# Nanobody mutations at the sheet face of a YokE-like PH domain

The binder covered a patch of β-strands and an adjoining loop on a YokE-like PH domain-containing protein from Paenisporosarcina. This surface mixes aromatic and aliphatic side chains with polar and charged ones.

Target sequence: MNKEQHAMIVYTEVERKIDFYYKLQKIATHHELTITSENVTTARTKFTLNQVLDVSYRPFSSEAGILYLHTNQGVFPFNIHSNPQTFIDTFRSFK

Starting nanobody (VHH) sequence: QVQLQESGGGLVQPGGSLRLSCAASGTFADLLLLGWYRQAPGKERELVASIFDDGEAFYAESVEGRFTISRDNVKNTLYLQMNSLKPEDTAMYYCRDEKSGSWGQGTQVTVSS

Predicted starting complex, target first:
């Protein structure tokens, strides 16, 4: 059995920064959400699979939506612009 | 600003039932995703169950089959029906609006003979 199986999906975060003219800037950054047989990893946190109750997805267009990690530490939203089905199927294969 | 108030906690014997309520008030656009959390003495707060505004619900393995999360979108009230209670369910229970991050003040559930 392959000890490392994973899937990855890219998510975006929009950060607000105030420049020295006191003007709002919005900056989009890209991060990876990855899953292995042991972990689900975000840019900020590494969860064990036991800590993640479920993964759900709410589309708001044909190619964009919000993926949710339901974890023992809270429910975390991720803005994605690709089809999450492979990621979700991979998560469920390890549960 | 969402304000949340839990009620319905109490002392109950093992095998008993309780129904928790959480009333949401204040200024908010929607309550897309609501959750029940619990914190036992000496432990970190943990998610028990969550529910979207369309009724799709998710449960921690430790409570699945015994607890039922539900909501009334007209009254903006979240519920947790807790059946077959065990001493391990003893905790302070909190509701949370996941979008805003707002917490209620909590209601104590104690399961003891």
């Amino acid at each position: 059995m392959n000890k490392e199986q994973h899937a990855m999906i890219v998510y975006t975060e929009v950060e607000r920064k105030i420049d020295f003219y006191y003007k709002l800037q919005k900056i989009a950054t890209h991060h990876e959400l990855t899953i292995t047989s042991e972990n689900v990893t975000t840019a900020r946190t590494k969860f064990t699979l036991n800590q993640v109750l479920d993964v759900s997805y709410r589309p708001f267009s044909s190619e964009a939506g919000i993926l949710y990690l339901h974890t023992n530490q809270g429910v975390f939203p991720f803005n994605i612009h690709s089809n999450p089905q492979t990621f979700i199927d991979t998560f469920r294969s390890f549960k | 600003q969402v304000q949340l108030q839990e009620s319905g906690g109490g002392l109950v014997q093992p095998g008993g039932s309780l129904r928790l309520s959480c009333a949401a008030s204040g200024t908010f656009a929607d309550l897309l995703l609501l959750g029940w959390y619990r914190q036992a003495p000496g432990k970190e707060r943990e998610l028990v169950a969550s529910i979207f505004d369309d009724g799709e619900a998710f449960y921690a393995e430790s409570v699945e089959g015994r607890f039922t999360i539900s909501r009334d979108n007209v009254k903006n009230t979240l519920y947790l029906q807790m059946n077959s209670l065990k001493p391990e369910d003893t905790a302070m229970y909190y509701c949370r609006d996941e979008k805003s991050g707002s917490w209620g003040q909590g209601t104590q559930v104690t399961v003891s003979s």

All structures and binding outcomes here were computed predictions, not measurements. Residues are numbered sequentially along each chain, without an antibody numbering scheme.

In the starting model, the binder's CDR2 lay across target D54, S56, R58, Y68 and H70, while CDR1 and CDR3 met at target V75. Framework L47 packed against target L53, T71 and N72, with a backbone hydrogen bond to N72, and framework Y37 rested on target G74. Each design carried two binder mutations and was compared with its parent, the best design up to that point.

## CDR2 and the neighbouring loops

The predicted verdict on D53T with E56L, both in CDR2, was greatly reduced binding. In the parent, binder D53 had only grazed target R58, whereas E56 had formed a salt bridge with it. The variant could not be placed with confidence. Leucine cannot pair with arginine, and removing two nearby negative charges may have compounded the loss.

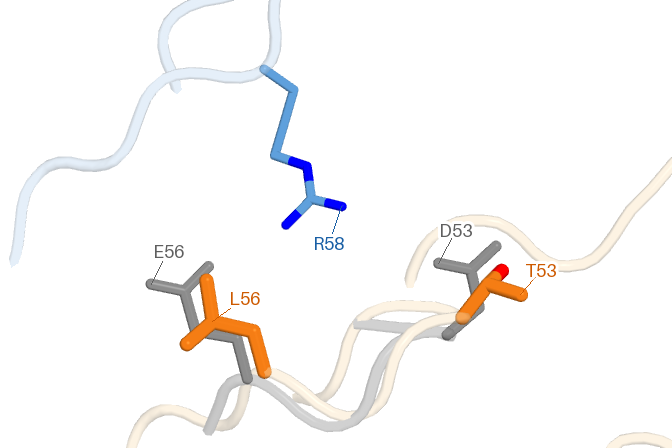
E56L and D53T beside target R58, with old side chains in gray, new ones in orange and target residues in blue. Throughout, dashed lines are the polar contacts of just the one model drawn; the text goes by what most predictions agree on, which may be fewer bonds.

With L33Y in CDR1 and E98F in CDR3, the binder's hold was expected to loosen sharply. Binder L33 had packed on target Y68 and V75, and E98 on V75. No reliable pose emerged. Two added rings may have crowded the same valine, although neither was tested alone.

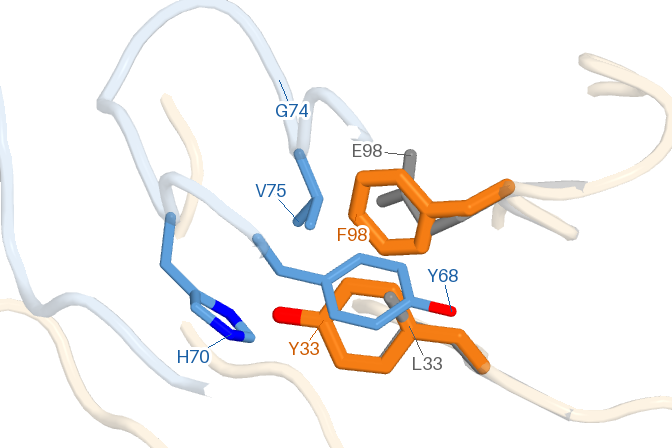
L33Y and E98F overlaid on the parent's pose, near target Y68, H70, G74 and V75.

When E56Q and F58L were introduced into CDR2, predicted binding weakened. Binder E56 had paired with target R58, and F58 had covered target D54, S56 and H70. Glutamine keeps the length of glutamate without its charge, so the lost ion pair was a plausible cause, but the pose was too uncertain to tell.

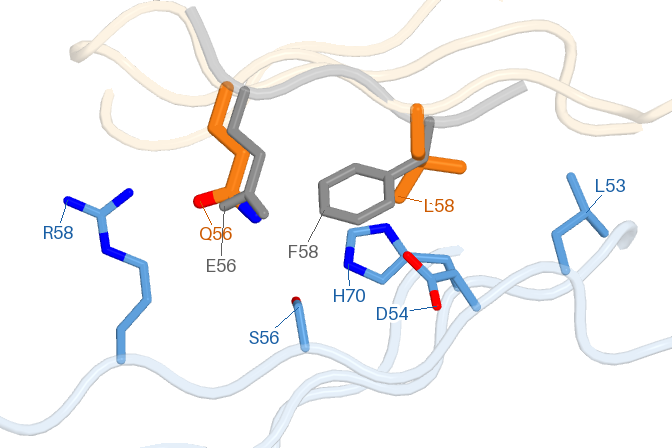
F58L and E56Q with target L53, D54, S56, R58 and H70.

The design carrying L33W and E98Y fell far below the parent in predicted binding. Large aromatics again replaced both binder residues resting on target V75, and again no dependable pose was found. Simultaneous enlargement from CDR1 and CDR3 probably exceeded the available space.

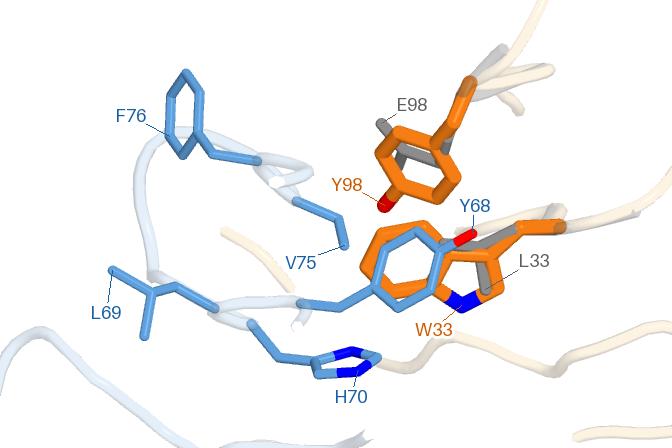
L33W and E98Y overlaid on the parent's pose, near target Y68, H70 and V75.

For S50Y in CDR2 with E98I in CDR3, the computed verdict was much poorer binding. Binder S50 had hydrogen-bonded to target H70, and E98 had lain against V75. The complex was not confidently modelled. Tyrosine holds its hydroxyl much farther from the backbone than serine does, making the original bond hard to preserve.

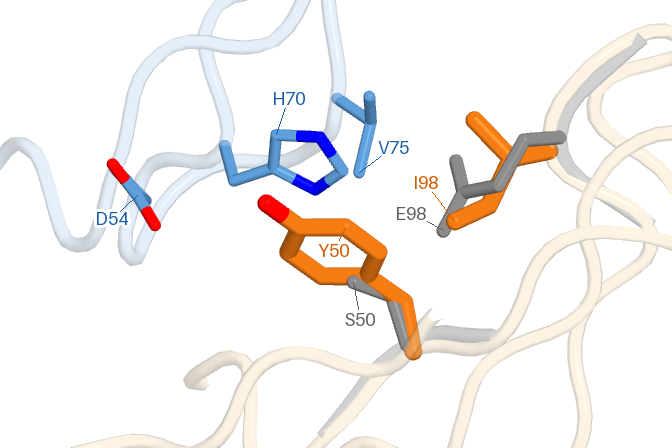
S50Y and E98I overlaid on the parent's pose, near target D54, H70 and V75.

With F28I and L32I in CDR1, the modelled grip stayed about the same, and the parent was retained. Binder position 28 had no persistent target contact with either side chain, and position 32 lost only a faint touch on target Y68. Both swaps kept hydrophobic character away from the main contacts, which probably explained the tolerance.

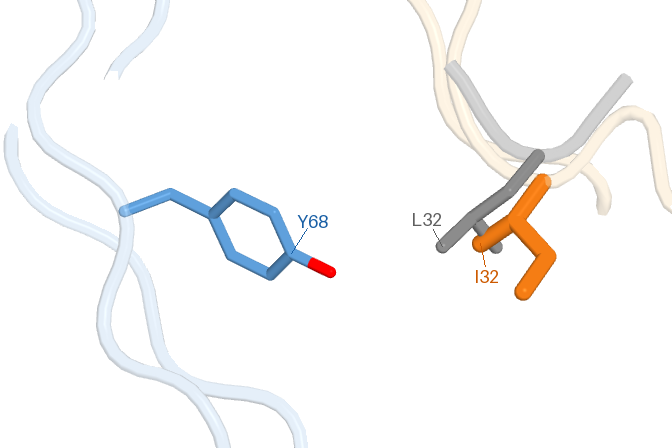
L32I beside target Y68.

Introducing L33Q in CDR1 and D54N in CDR2 severely weakened predicted binding. Binder L33 had packed on target Y68 and V75, and binder D54 had made the other salt bridge to target R58. The variant had no trustworthy pose. Both a polar amide on the hydrophobic patch and the loss of charge could have contributed.

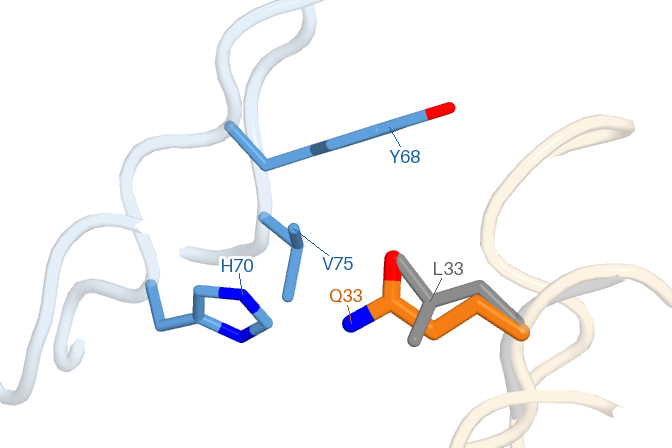
L33Q overlaid on the parent's pose, near target Y68, H70 and V75.

The CDR2 pair F52S and Y59L was predicted to underperform the parent by a wide margin. Binder F52 had bridged target R58, Y68 and H70, whereas Y59 had merely brushed target L53. No pose was well defined. Serine cannot replace the broad packing face of a phenyl ring, making F52S the likelier cause.

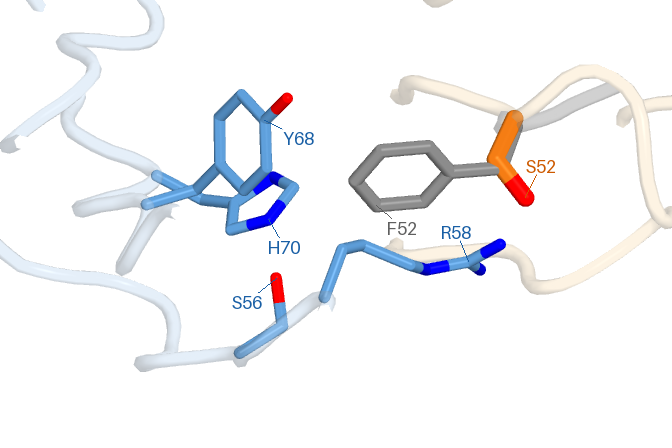
F52S overlaid on the parent's pose, near target S56, R58, Y68 and H70.

## The rim and the area around target D54 and V75

The verdict on L32T in CDR1 with Y59T in CDR2 was lower predicted binding. Binder position 32 lost its marginal contact with target Y68, and T59 still skimmed target L53. These small differences did not explain the decline, especially as L32I had lost the same contact without apparent cost.

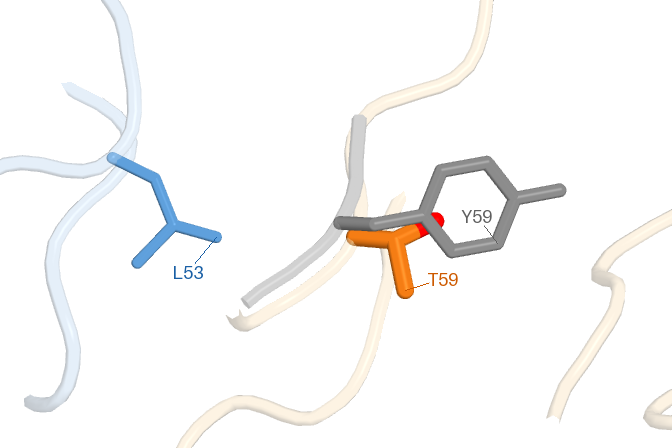
Y59T beside target L53.

Given D53N and F58V in CDR2, the binder's hold was expected to tighten greatly, and this design became the parent. Binder N53 no longer grazed target R58. Binder V58 kept phenylalanine's contacts with target D54 and H70, gave up S56 and gained L53. A smaller side chain may have let the binder sit more closely on the strands, although the gain could not be assigned to either mutation alone.

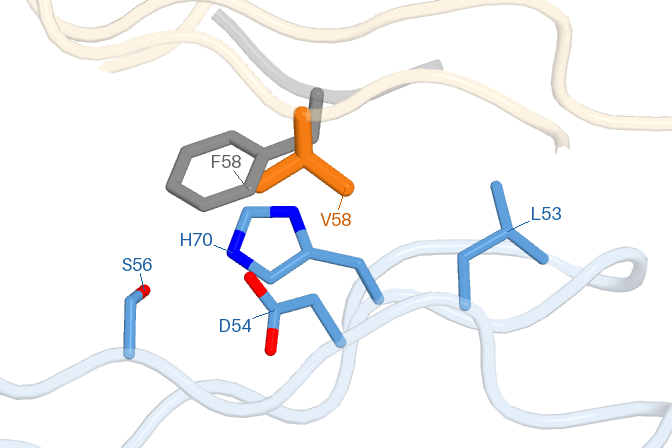
F58V with target L53, D54, S56 and H70.

When V58S in CDR2 and E98W in CDR3 were added, predicted binding improved, and both were carried forward. Binder S58 lost the contact with target L53 but still packed on target D54 and H70, and it added a hydrogen bond to that aspartate. Where E98 had packed only on target V75, W98 spanned Y68, V75 and P77 and hydrogen-bonded to the V75 backbone. Binder L33 lost its contact with Y68.

Tryptophan offers both a broad nonpolar face and an NH donor, which seemed to suit this patch, though the gain belonged to the pair. The earlier aromatics at binder position 98 had been accompanied by a second ring at position 33, so they had not shown that position 98 itself lacked room.

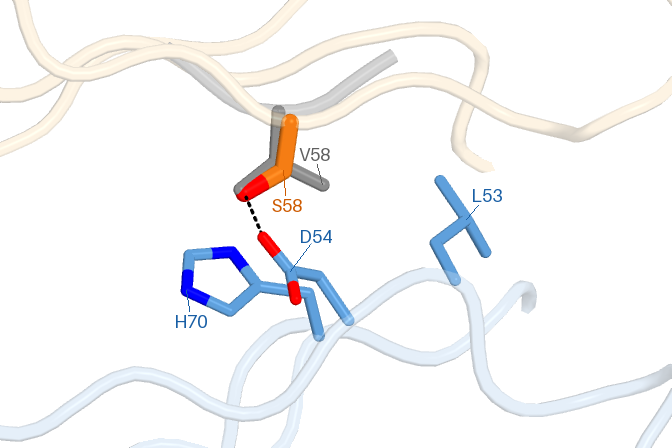
V58S with target L53, D54 and H70.

## The strands from target D54 to H70

Against this new parent, S58N with Y59T in CDR2 was computed to bind far less well. Binder N58 still packed on target D54 and H70, but its hydrogen bond went to the histidine instead of the aspartate. T59 kept a slight touch on target L53. The changed bonding partner may have mattered, but Y59T had also appeared in an earlier weakened design.

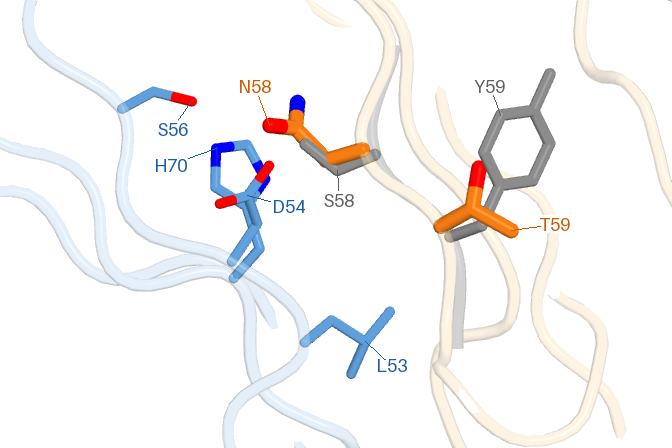
S58N and Y59T with target L53, D54, S56 and H70.

The computed verdict on S50E with F52Y in CDR2 was a large loss of binding. Both binder positions had engaged target H70, S50 through a hydrogen bond and F52 through packing that extended to R58 and Y68. The variant's placement was unreliable. Burying a longer, charged side chain was probably costly, and the effect of tyrosine's extra hydroxyl remained unresolved.

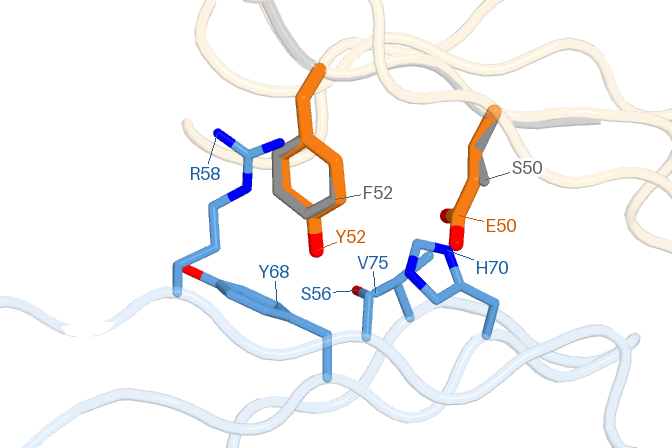
F52Y and S50E overlaid on the parent's pose, near target S56, R58, Y68, H70 and V75.

With D54T and E56Q in CDR2, the modelled hold loosened drastically. Both salt bridges to target R58 disappeared, and neither neutral replacement made a lasting target contact. This was the most direct evidence that the binder's acidic pair helped anchor the complex, since polarity alone did not appear to substitute for charge.

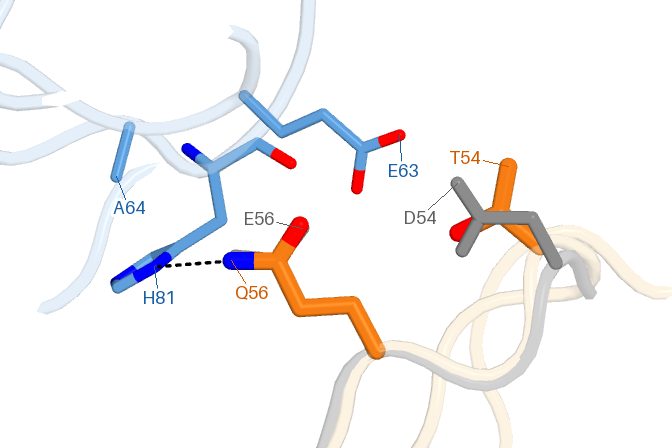
E56Q and D54T with the old binder overlaid on the new pose, near target E63, A64 and H81.

Placing L32I in CDR1 and S50P in CDR2 strongly reduced predicted binding. Binder L32 had lightly touched target Y68, S50 had bonded to H70, and the variant yielded no convincing pose. Because L32I had been tolerated earlier, proline was the probable cause: it has no hydroxyl and can distort a β-strand.

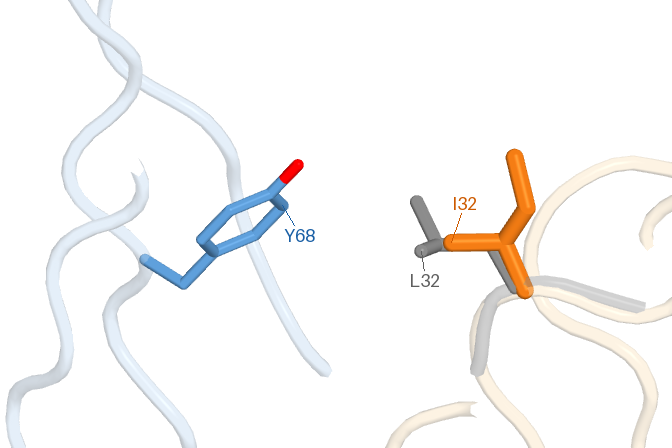
L32I overlaid on the parent's pose, beside target Y68.

The CDR2 combination of E56R and S58F trailed the parent badly in predicted binding, and its pose was uncertain. Binder position 56 went from pairing with target R58 to carrying the same charge. Binder position 58 lost the hydroxyl that had bonded to target D54 and regained its original bulk. Repulsion and crowding were both plausible.

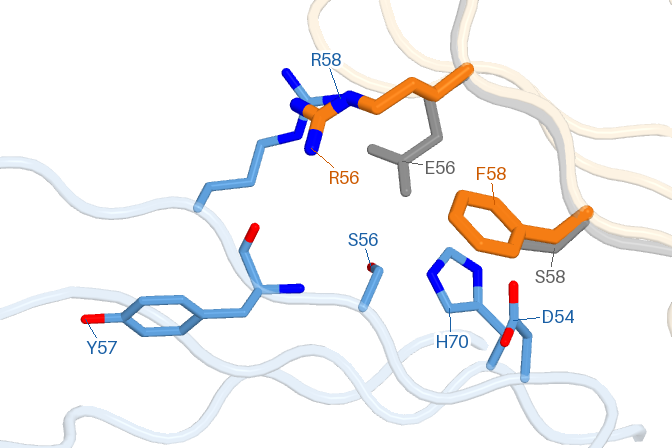
E56R and S58F overlaid on the parent's pose, near target D54, S56, R58 and H70.

For S50T with S58R in CDR2, the predicted verdict was far weaker binding despite new contacts. Binder T50 kept the hydrogen bond to target H70 and also packed against it. The arginine at binder position 58 still packed on target D54 and H70 and formed a salt bridge with the aspartate. However, it approached the like charge of target R92, and binder F52 lost its packing on H70. Those costs may have outweighed the added ion pair.

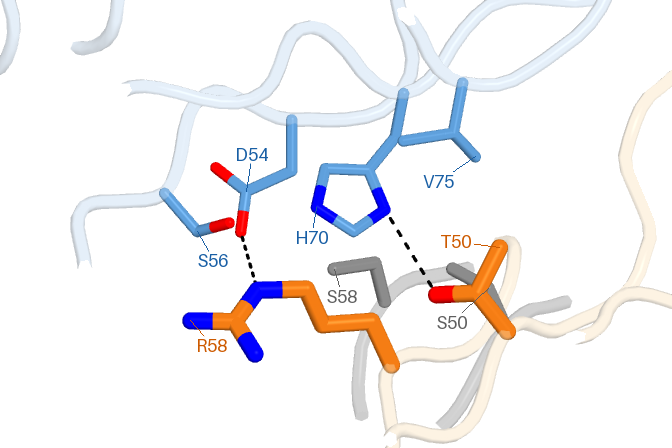
S58R and S50T with target D54, S56, H70 and V75.

With L33M in CDR1 and S50H in CDR2, the grip was expected to slacken greatly. Binder L33 had rested on target V75 and S50 had bonded to H70, but the variant could not be positioned reliably. Methionine is a fairly conservative replacement, so the bulky imidazole at position 50 was the stronger suspect.

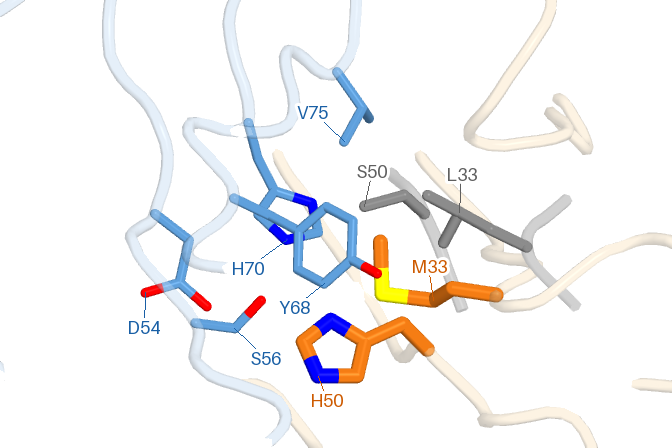
L33M and S50H with target D54, S56, Y68, H70 and V75.

When L32K in CDR1 and F52R in CDR2 were introduced, predicted binding fell steeply and no credible pose remained. Binder L32 had only skirted target Y68, but F52 had packed on R58, Y68 and H70. Arginine removed that ring and probably brought positive charge close to target R58, where the binder otherwise presented acids.

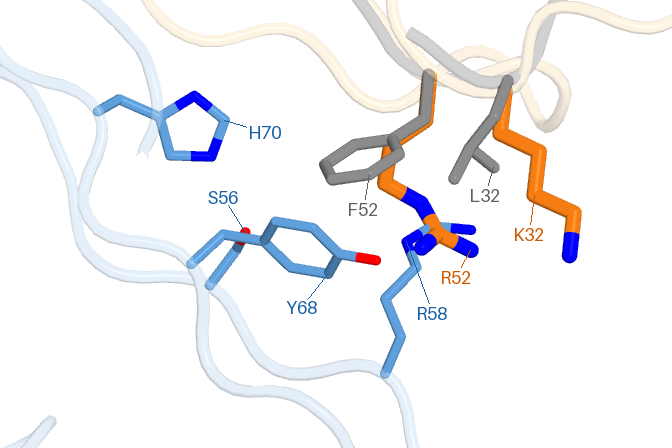
F52R and L32K overlaid on the parent's pose, near target S56, R58, Y68 and H70.

## What the target favored

The best design overall carried D53N, F58S (reached through valine) and E98W. It was predicted to bind far better than the starting nanobody, with a confidently modelled interface.

Final sequence: QVQLQESGGGLVQPGGSLRLSCAASGTFADLLLLGWYRQAPGKERELVASIFNDGEASYAESVEGRFTISRDNVKNTLYLQMNSLKPEDTAMYYCRDWKSGSWGQGTQVTVSS

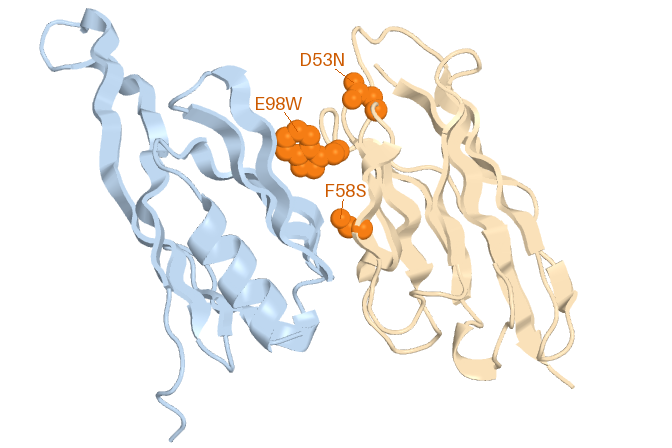
The final complex, with the target in pale blue, the binder in pale orange and side chains that differ from the start as orange spheres.

The predictions favored acids at binder positions 54 and 56 to pair with target R58, and phenylalanine at 52 to pack across target R58, Y68 and H70. They favored small side chains at binder positions 50 and 58, with serines hydrogen-bonding to target H70 and D54, respectively. Around target V75, the preferred arrangement was leucine at binder position 33 beside tryptophan at 98, which also reached target Y68 and P77. Framework Y37, L47 and A60 completed the interface at target G74, L53 and the N72 loop, but were never varied.

The models disfavored neutralizing the acidic pair, placing positive charge near target R58 or R92, enlarging binder position 50, and putting rings at both 33 and 98. Designs that replaced binder Y59 also fared worse, despite its slight contact. Because mutations always came in pairs, each single-position preference remained an inference.